# Substitutions in a minibinder against a DUF2116 zinc-ribbon protein

A lysine on one strand of the target, a DUF2116 family Zn-ribbon domain-containing protein, is the landmark of this site. Helices 1 and 3 of a 70-residue minibinder both rest against it and both form hydrogen bonds with it.

Target sequence: MQTLVEKRCRECNKKLIGRADKKFCSDQCRTSFNNKLNSDENNYVRNVNNILRRNRRILKELNKTGKSKVSRERLNEKGFDFLYHTSSYKTKEGSLYYYCYEQGYLPVENNYYLLVVRKEYP

Starting binder: SQRMKVYDLFIKSANAGKLDDKEMRRVLKTEKDADIFLDLVEGFAFAMSPSDVASFQRQAEAHKAELKAQ

A model of the two together, with the target as the first chain:
Amino acid sequence: MQTLVEKRCRECNKKLIGRADKKFCSDQCRTSFNNKLNSDENNYVRNVNNILRRNRRILKELNKTGKSKVSRERLNEKGFDFLYHTSSYKTKEGSLYYYCYEQGYLPVENNYYLLVVRKEYP
Amino acid sequence: SQRMKVYDLFIKSANAGKLDDKEMRRVLKTEKDADIFLDLVEGFAFAMSPSDVASFQRQAEAHKAELKAQ
Repeated sequence: MQTLVEKRCRECNKKLIGRADKKFCSDQCRTSFNNKLNSDENNYVRNVNNILRRNRRILKELNKTGKSKVSRERLNEKGFDFLYHTSSYKTKEGSLYYYCYEQGYLPVENNYYLLVVRKEYP
Repeated sequence: SQRMKVYDLFIKSANAGKLDDKEMRRVLKTEKDADIFLDLVEGFAFAMSPSDVASFQRQAEAHKAELKAQ
């Protein structure tokens, strides 16, 4: 036995009248819904990209020579976000380098990091 | 710590493009120290010239062999 399900417009939530496969009450609602969905998805990608770009800039500022040692505190003061990187590289011995684009960092003891710049993207 | 001294030696040497033999011998006291240094050479290879990578590897491996023979 199939239960009756009240269908509603995905954008405005008004009751739908018409064919069983109808999803929007109007073309305006369909367009608005799809624009919002695309906008939210683009905002998420843009926000993550901004975090990564900020991280890259911080590493670049702290690593002018291309090979440096810095404290975690110094990274924190600049607003570095340790949750975000673009890639990683693991050495044969298991040391894990994180990269925000070409700007890399290796966690070492006593809350320090070694900073490295690779010349090209992998 | 000893690991930090190895890191400092590496960063200084890599920025200078030269691994001083006396400083290497003073800082890399054990095979483990030499292994830590060699691991850094691998991890930083993208940031070093190929000639510096080869030179650092040769010097640290030769020193490691001397430490093993002691």

All structures and binding changes here come from computation, and none is measured at the bench. Each step alters the working design, meaning the best binder so far, and substitutions always refer to the binder.

## Step 1: D8E+E42Q

D8 on helix 1 forms a salt bridge with target K69. E42 on helix 3 lies against target T91 and hydrogen-bonds to Y89 and the K92 backbone. Introduced into the starting binder, D8E+E42Q is a large setback for predicted binding.

No reliable pose emerges. Lengthening one acid or neutralizing the other may disturb these polar contacts, but the effects cannot be separated.

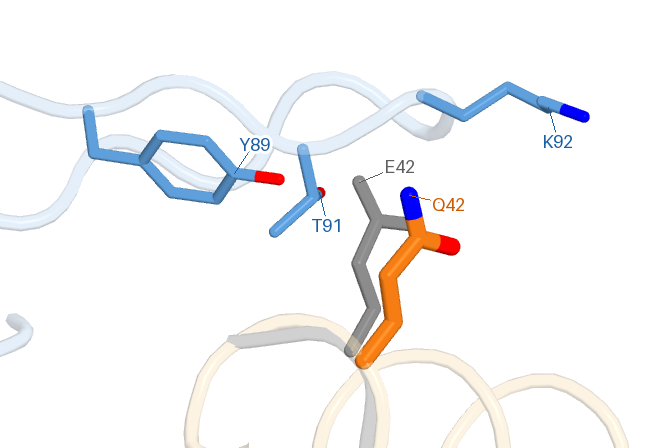
E42Q overlaid on the earlier pose, with the old side chain gray, the new one orange, and target Y89, T91 and K92 blue. In every panel, a dashed line is a polar contact in that particular model; the discussion ignores those that don't recur across predictions.

## Step 2: R3K

R3, early in helix 1, rests against target E109. R3K is predicted to strengthen the interaction, and it joins the working design.

K3 keeps the positive charge and the same partner. A slimmer side chain may sit more easily beside the glutamate, though the contacts do not explain the gain.

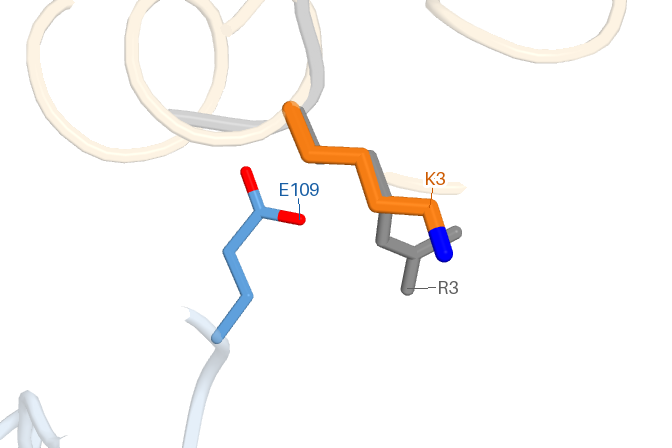
R3K beside target E109.

## Step 3: F44A

F44 on helix 3 nestles among target K67, Y97, L114, L115 and V116. Applied to the working design, F44A strongly disfavors modelled binding.

A44 only grazes Y97 and V116. Binder Y7 also loses target L114, while binder I11 picks up target K69. A methyl group probably leaves this largely hydrophobic patch underfilled.

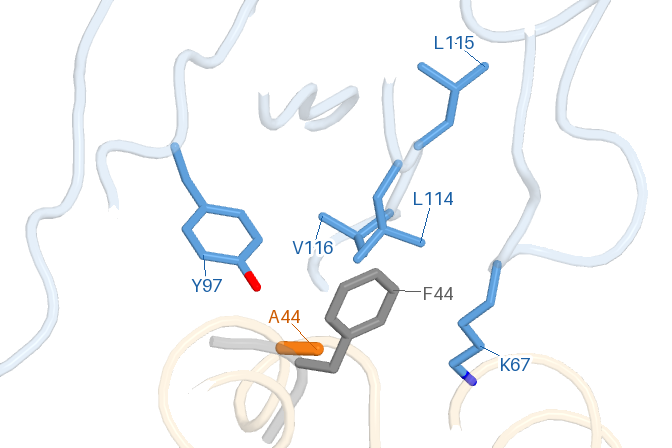
F44A with target K67, Y97, L114, L115 and V116.

## Step 4: F44L

Leucine replaces the F44 ring that covers the target strands around Y97 and L114. Predicted affinity falls far below that of the working design.

The variant has no dependable placement. Hydrophobicity alone seems insufficient, perhaps because a branched side chain cannot reproduce the broad, flat face of a ring.

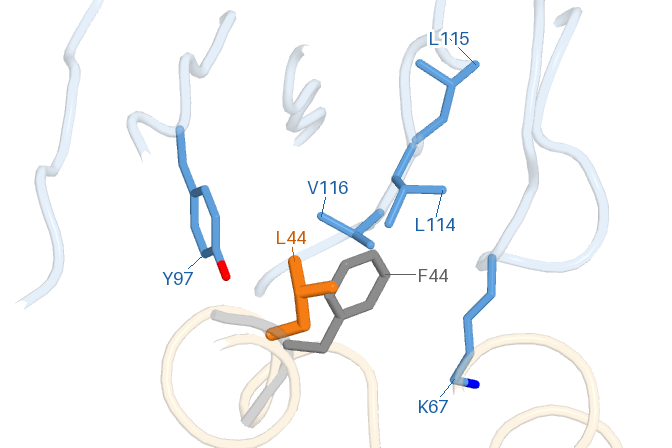
F44L with target K67, Y97, L114, L115 and V116.

## Step 5: Y7D+D39N

Y7 on helix 1 lies across target V108 and L114. D39 on helix 3 hydrogen-bonds to target T91 and S95 and touches E93. Together, Y7D+D39N is a major setback for computed binding.

The pose becomes uncertain. A charge facing nonpolar side chains could be costly, as could an amide's weaker acceptance of hydrogen bonds from the target's hydroxyls.

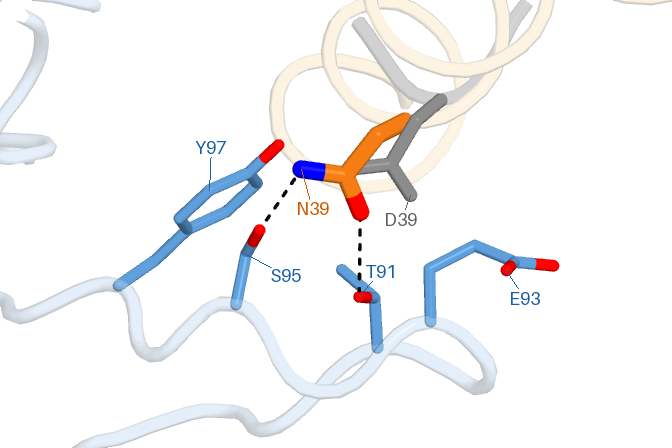
D39N with target T91, E93, S95 and Y97.

## Step 6: L40M

L40 on helix 3 only brushes target Y97, L106 and L114. L40M greatly weakens the predicted interaction.

M40 still skims Y97 and L114, but binder I11 loses its packing against target S68 and L114. Leucine may help position the helices in a way that flexible methionine does not.

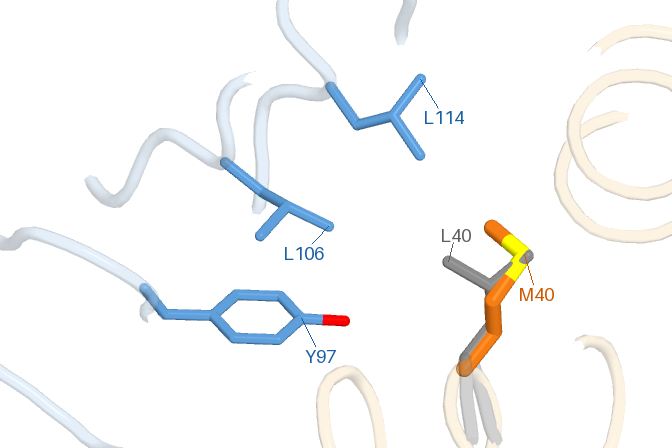
L40M near target Y97, L106 and L114.

## Step 7: Y7N+D39A

This pair removes the Y7 ring from target V108 and L114, and the D39 carboxylate from target T91 and S95. In the working design, Y7N+D39A is expected to disfavor binding heavily.

No trustworthy complex results. Asparagine offers little nonpolar surface and alanine no side-chain hydrogen bonds, so either loss could be responsible.

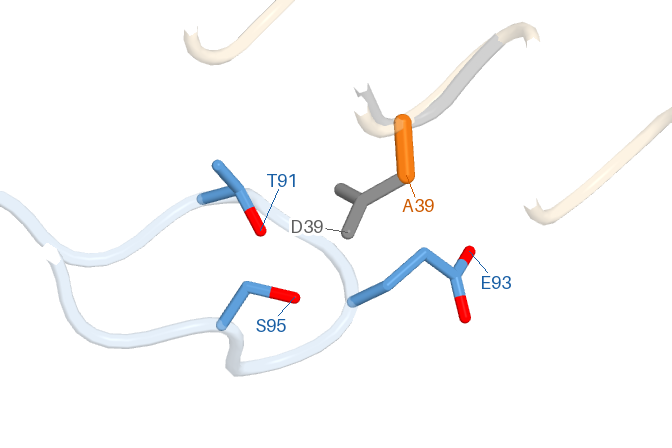
D39A overlaid on the earlier pose, with target T91, E93 and S95.

## Step 8: Y7F

Y7F takes the hydroxyl off the ring that contacts target V108 and L114. Predicted affinity shows no real departure from the working design, which keeps Y7.

F7 meets the same residues, suggesting that the ring does the work and the hydroxyl adds little.

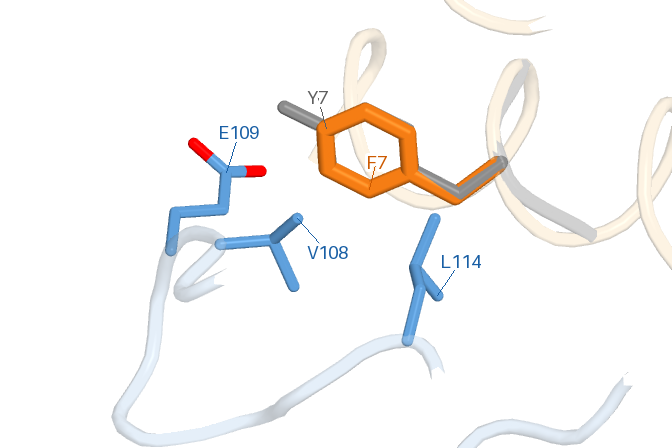
Y7F with target V108, E109 and L114.

## Step 9: A47M

A47 on helix 3 uses its backbone to hydrogen-bond with target K67. In this binder, A47M is a severe setback for modelled binding.

M47 reaches target G66, K67, V116 and V117, but the hydrogen bond disappears. The added bulk probably displaces the backbone, and the new packing does not appear to compensate.

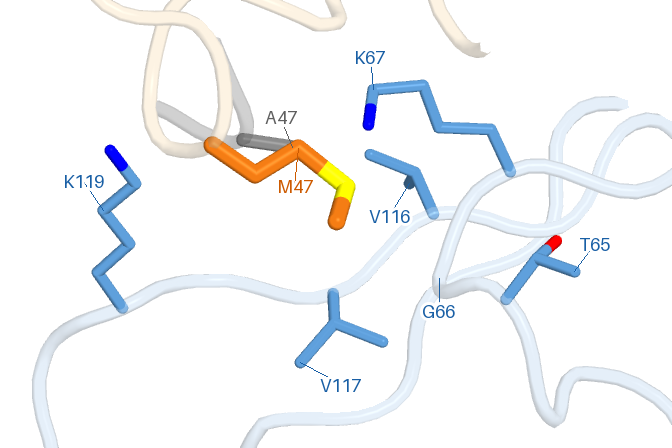
A47M among target T65, G66, K67, V116, V117 and K119.

## Step 10: N15D+L40Q

N15 on helix 1 leans on target K67 and hydrogen-bonds to its backbone, while L40 lightly meets target Y97, L106 and L114. N15D+L40Q sharply weakens the computed interaction.

The binder cannot be placed with confidence. Aspartate lacks asparagine's hydrogen-bond donor, and glutamine brings polarity into nonpolar surroundings; either may matter.

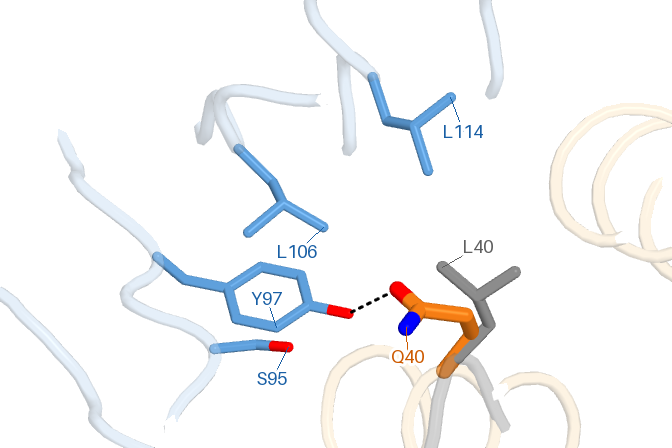
L40Q near target S95, Y97, L106 and L114.

## Step 11: D8Y

Tyrosine replaces D8, the salt-bridge partner of target K69. Applied alone, D8Y strongly disfavors predicted binding.

The bound arrangement is unresolved. A bulky neutral ring cannot form the ion pair, so a short acid probably suits this spot, a reading compatible with step 1.

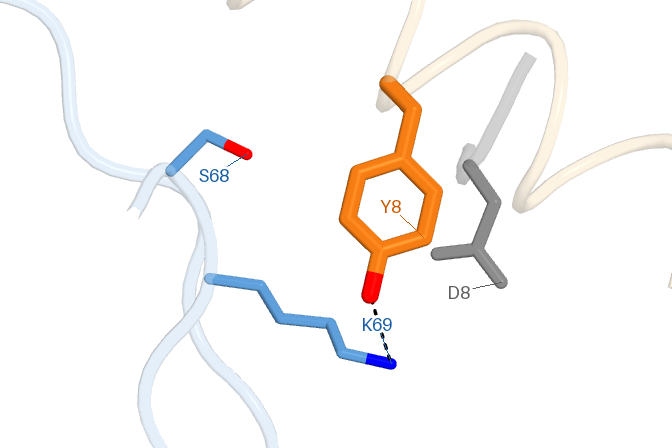
D8Y with target S68 and K69.

## Step 12: M48L

M48, in the loop after helix 3, makes only glancing contact with target K67. With M48L, expected affinity declines steeply.

L48 remains marginal, but its neighbors rearrange. Binder D39 and L40 gain hydrogen bonds to target Y97, binder F44 loses target K67 and L115, and binder A47 loses its bond to K67. Methionine may therefore help seat helix 3.

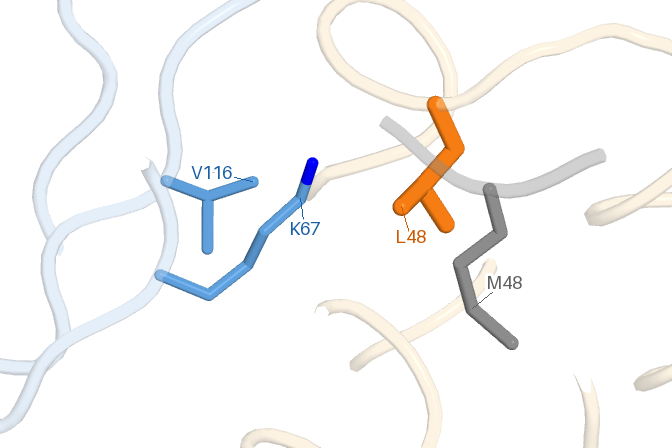
M48L near target K67 and V116.

## Step 13: S1T+Y7W

S1, at the binder's N terminus, hydrogen-bonds to target E109, and Y7 covers target V108 and L114. Introducing S1T+Y7W sets predicted binding far back.

T1 loses that bond and scarcely reaches target E109 and N110. W7 keeps the ring's partners and adds E109, while binder M4 loses E109 and binder I11 loses L114. The larger ring may shift helix 1, although S1T could also contribute.

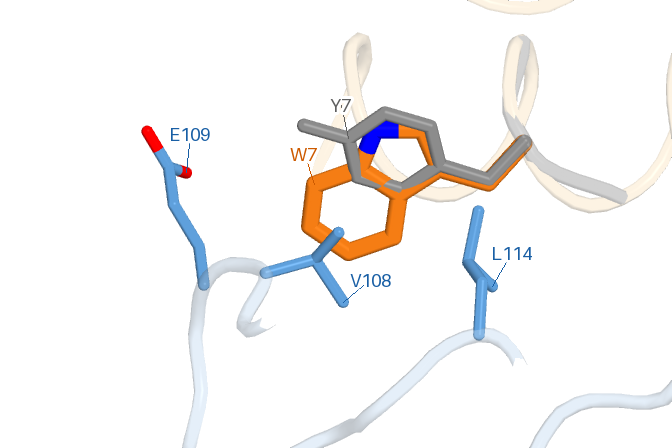
Y7W with target V108, E109 and L114.

## Step 14: K12A+I36L

Neither K12 on helix 1 nor I36 on helix 3 has a persistent contact with the target. K12A+I36L strengthens the modelled interaction, and both substitutions join R3K in the working design.

The new residues also lack steady target contacts, so the interface offers no direct explanation. Alanine and leucine both favor helices and may stabilize the fold, but neither can be credited alone.

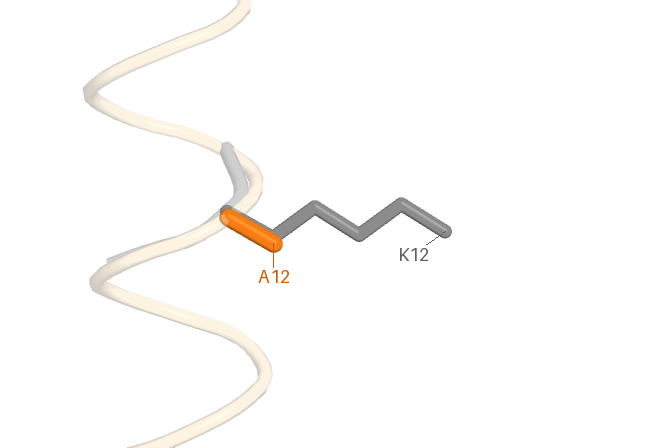
K12A, with no target residue near enough to draw.

## Step 15: F44W

F44W enlarges the ring lying against target K67, Y97, L114, L115 and V116. Applied to the updated working design, it heavily disfavors computed binding.

W44 keeps those partners and adds a hydrogen bond to Y97. However, binder I11 loses target S68, and the bond from binder A47 to K67 breaks. The indole seems too large to fit without disturbing nearby contacts.

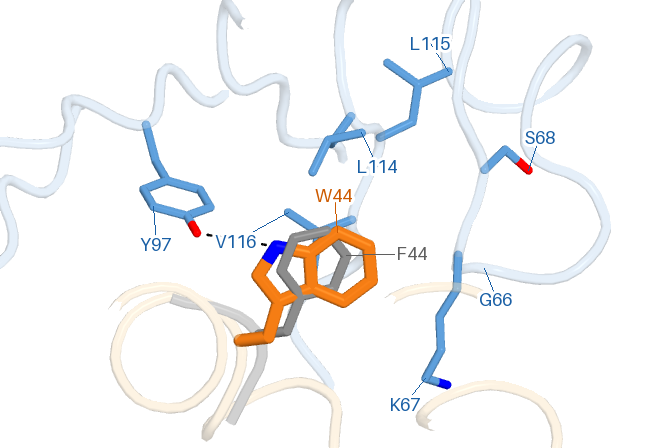
F44W among target G66, K67, S68, Y97, L114, L115 and V116.

## Step 16: F44E

Glutamate takes the place of F44, between target K67 and the patch around Y97 and L114. Predicted affinity drops far below that of the working design.

No credible pose is found. Burying a carboxylate here probably costs more than pairing with the lysine could repay.

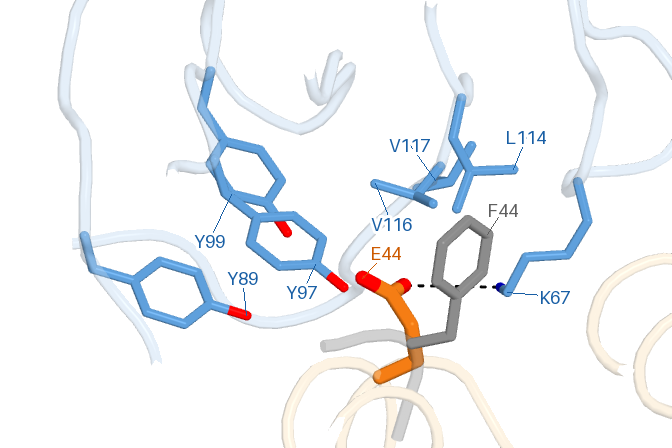
F44E with target K67, Y89, Y97, Y99, L114, V116 and V117.

## Step 17: S1H+Y7R

Histidine replaces S1, which bonds to target E109, and arginine replaces Y7 over target V108 and L114. S1H+Y7R is a large setback for expected binding.

The placement is too uncertain to assign contacts. Arginine may suit the nonpolar patch poorly despite the nearby glutamate, but its effect is not isolated from S1H.

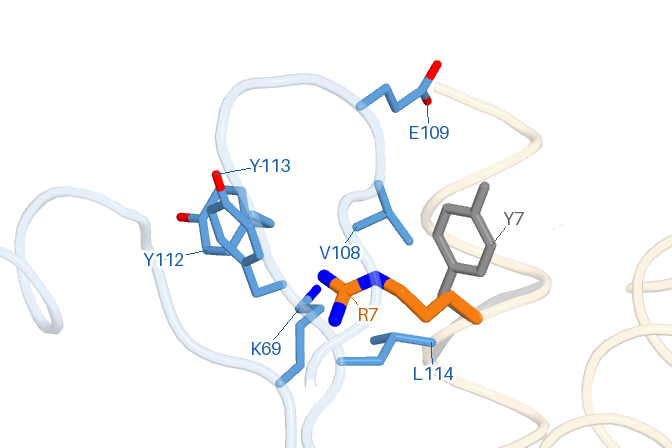
Y7R overlaid on the earlier pose, with target K69, V108, E109, Y112, Y113 and L114.

## The resulting design

The best design overall is R3K+K12A+I36L, which is predicted to bind better than the starting binder. Its confidently modelled interface closely resembles the original, with binder N15 now also hydrogen-bonding to target T65.

Final binder: SQKMKVYDLFIASANAGKLDDKEMRRVLKTEKDADLFLDLVEGFAFAMSPSDVASFQRQAEAHKAELKAQ

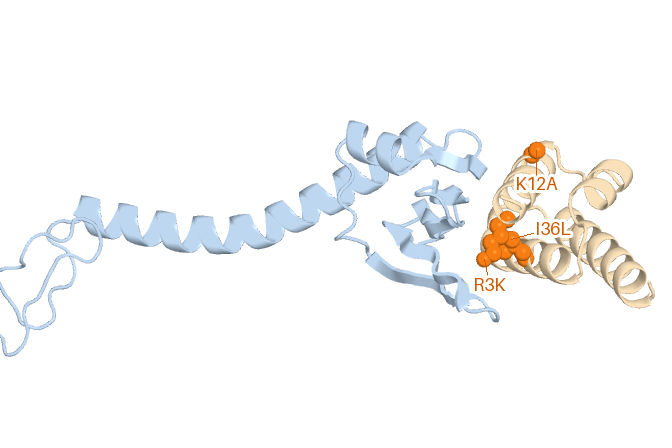
The final complex, with the target pale blue, the binder pale orange, and side chains that differ from the start as orange spheres.

## What this target wants from a binder

The predictions favor aromatic rings of moderate size on the target's hydrophobic strand surface. Binder position 44 prefers phenylalanine to every smaller, larger or charged replacement tried. Position 7 accepts tyrosine or phenylalanine over target V108 and L114; other residues there fare badly, though only paired substitutions test them. Binder M4, I11, A14 and F46 extend the packing but are untested.

Around this core, the favored designs keep D8 opposite target K69 and a small A47 whose backbone reaches target K67. They also retain the polar, hydrogen-bonding S1, N15, D39 and E42, whose individual contributions remain unresolved. Lysine is preferred to arginine at position 3, as is the A12 and L36 pair away from the interface.

The predictions argue against adding bulk at positions 44 and 47, placing charge on the hydrophobic patch, or treating L40 and M48 as freely replaceable because they contact so little. Variants that gain new contacts while losing the bond from binder A47 to target K67 all fare much worse, so preserving the existing fit appears to matter more than extending it.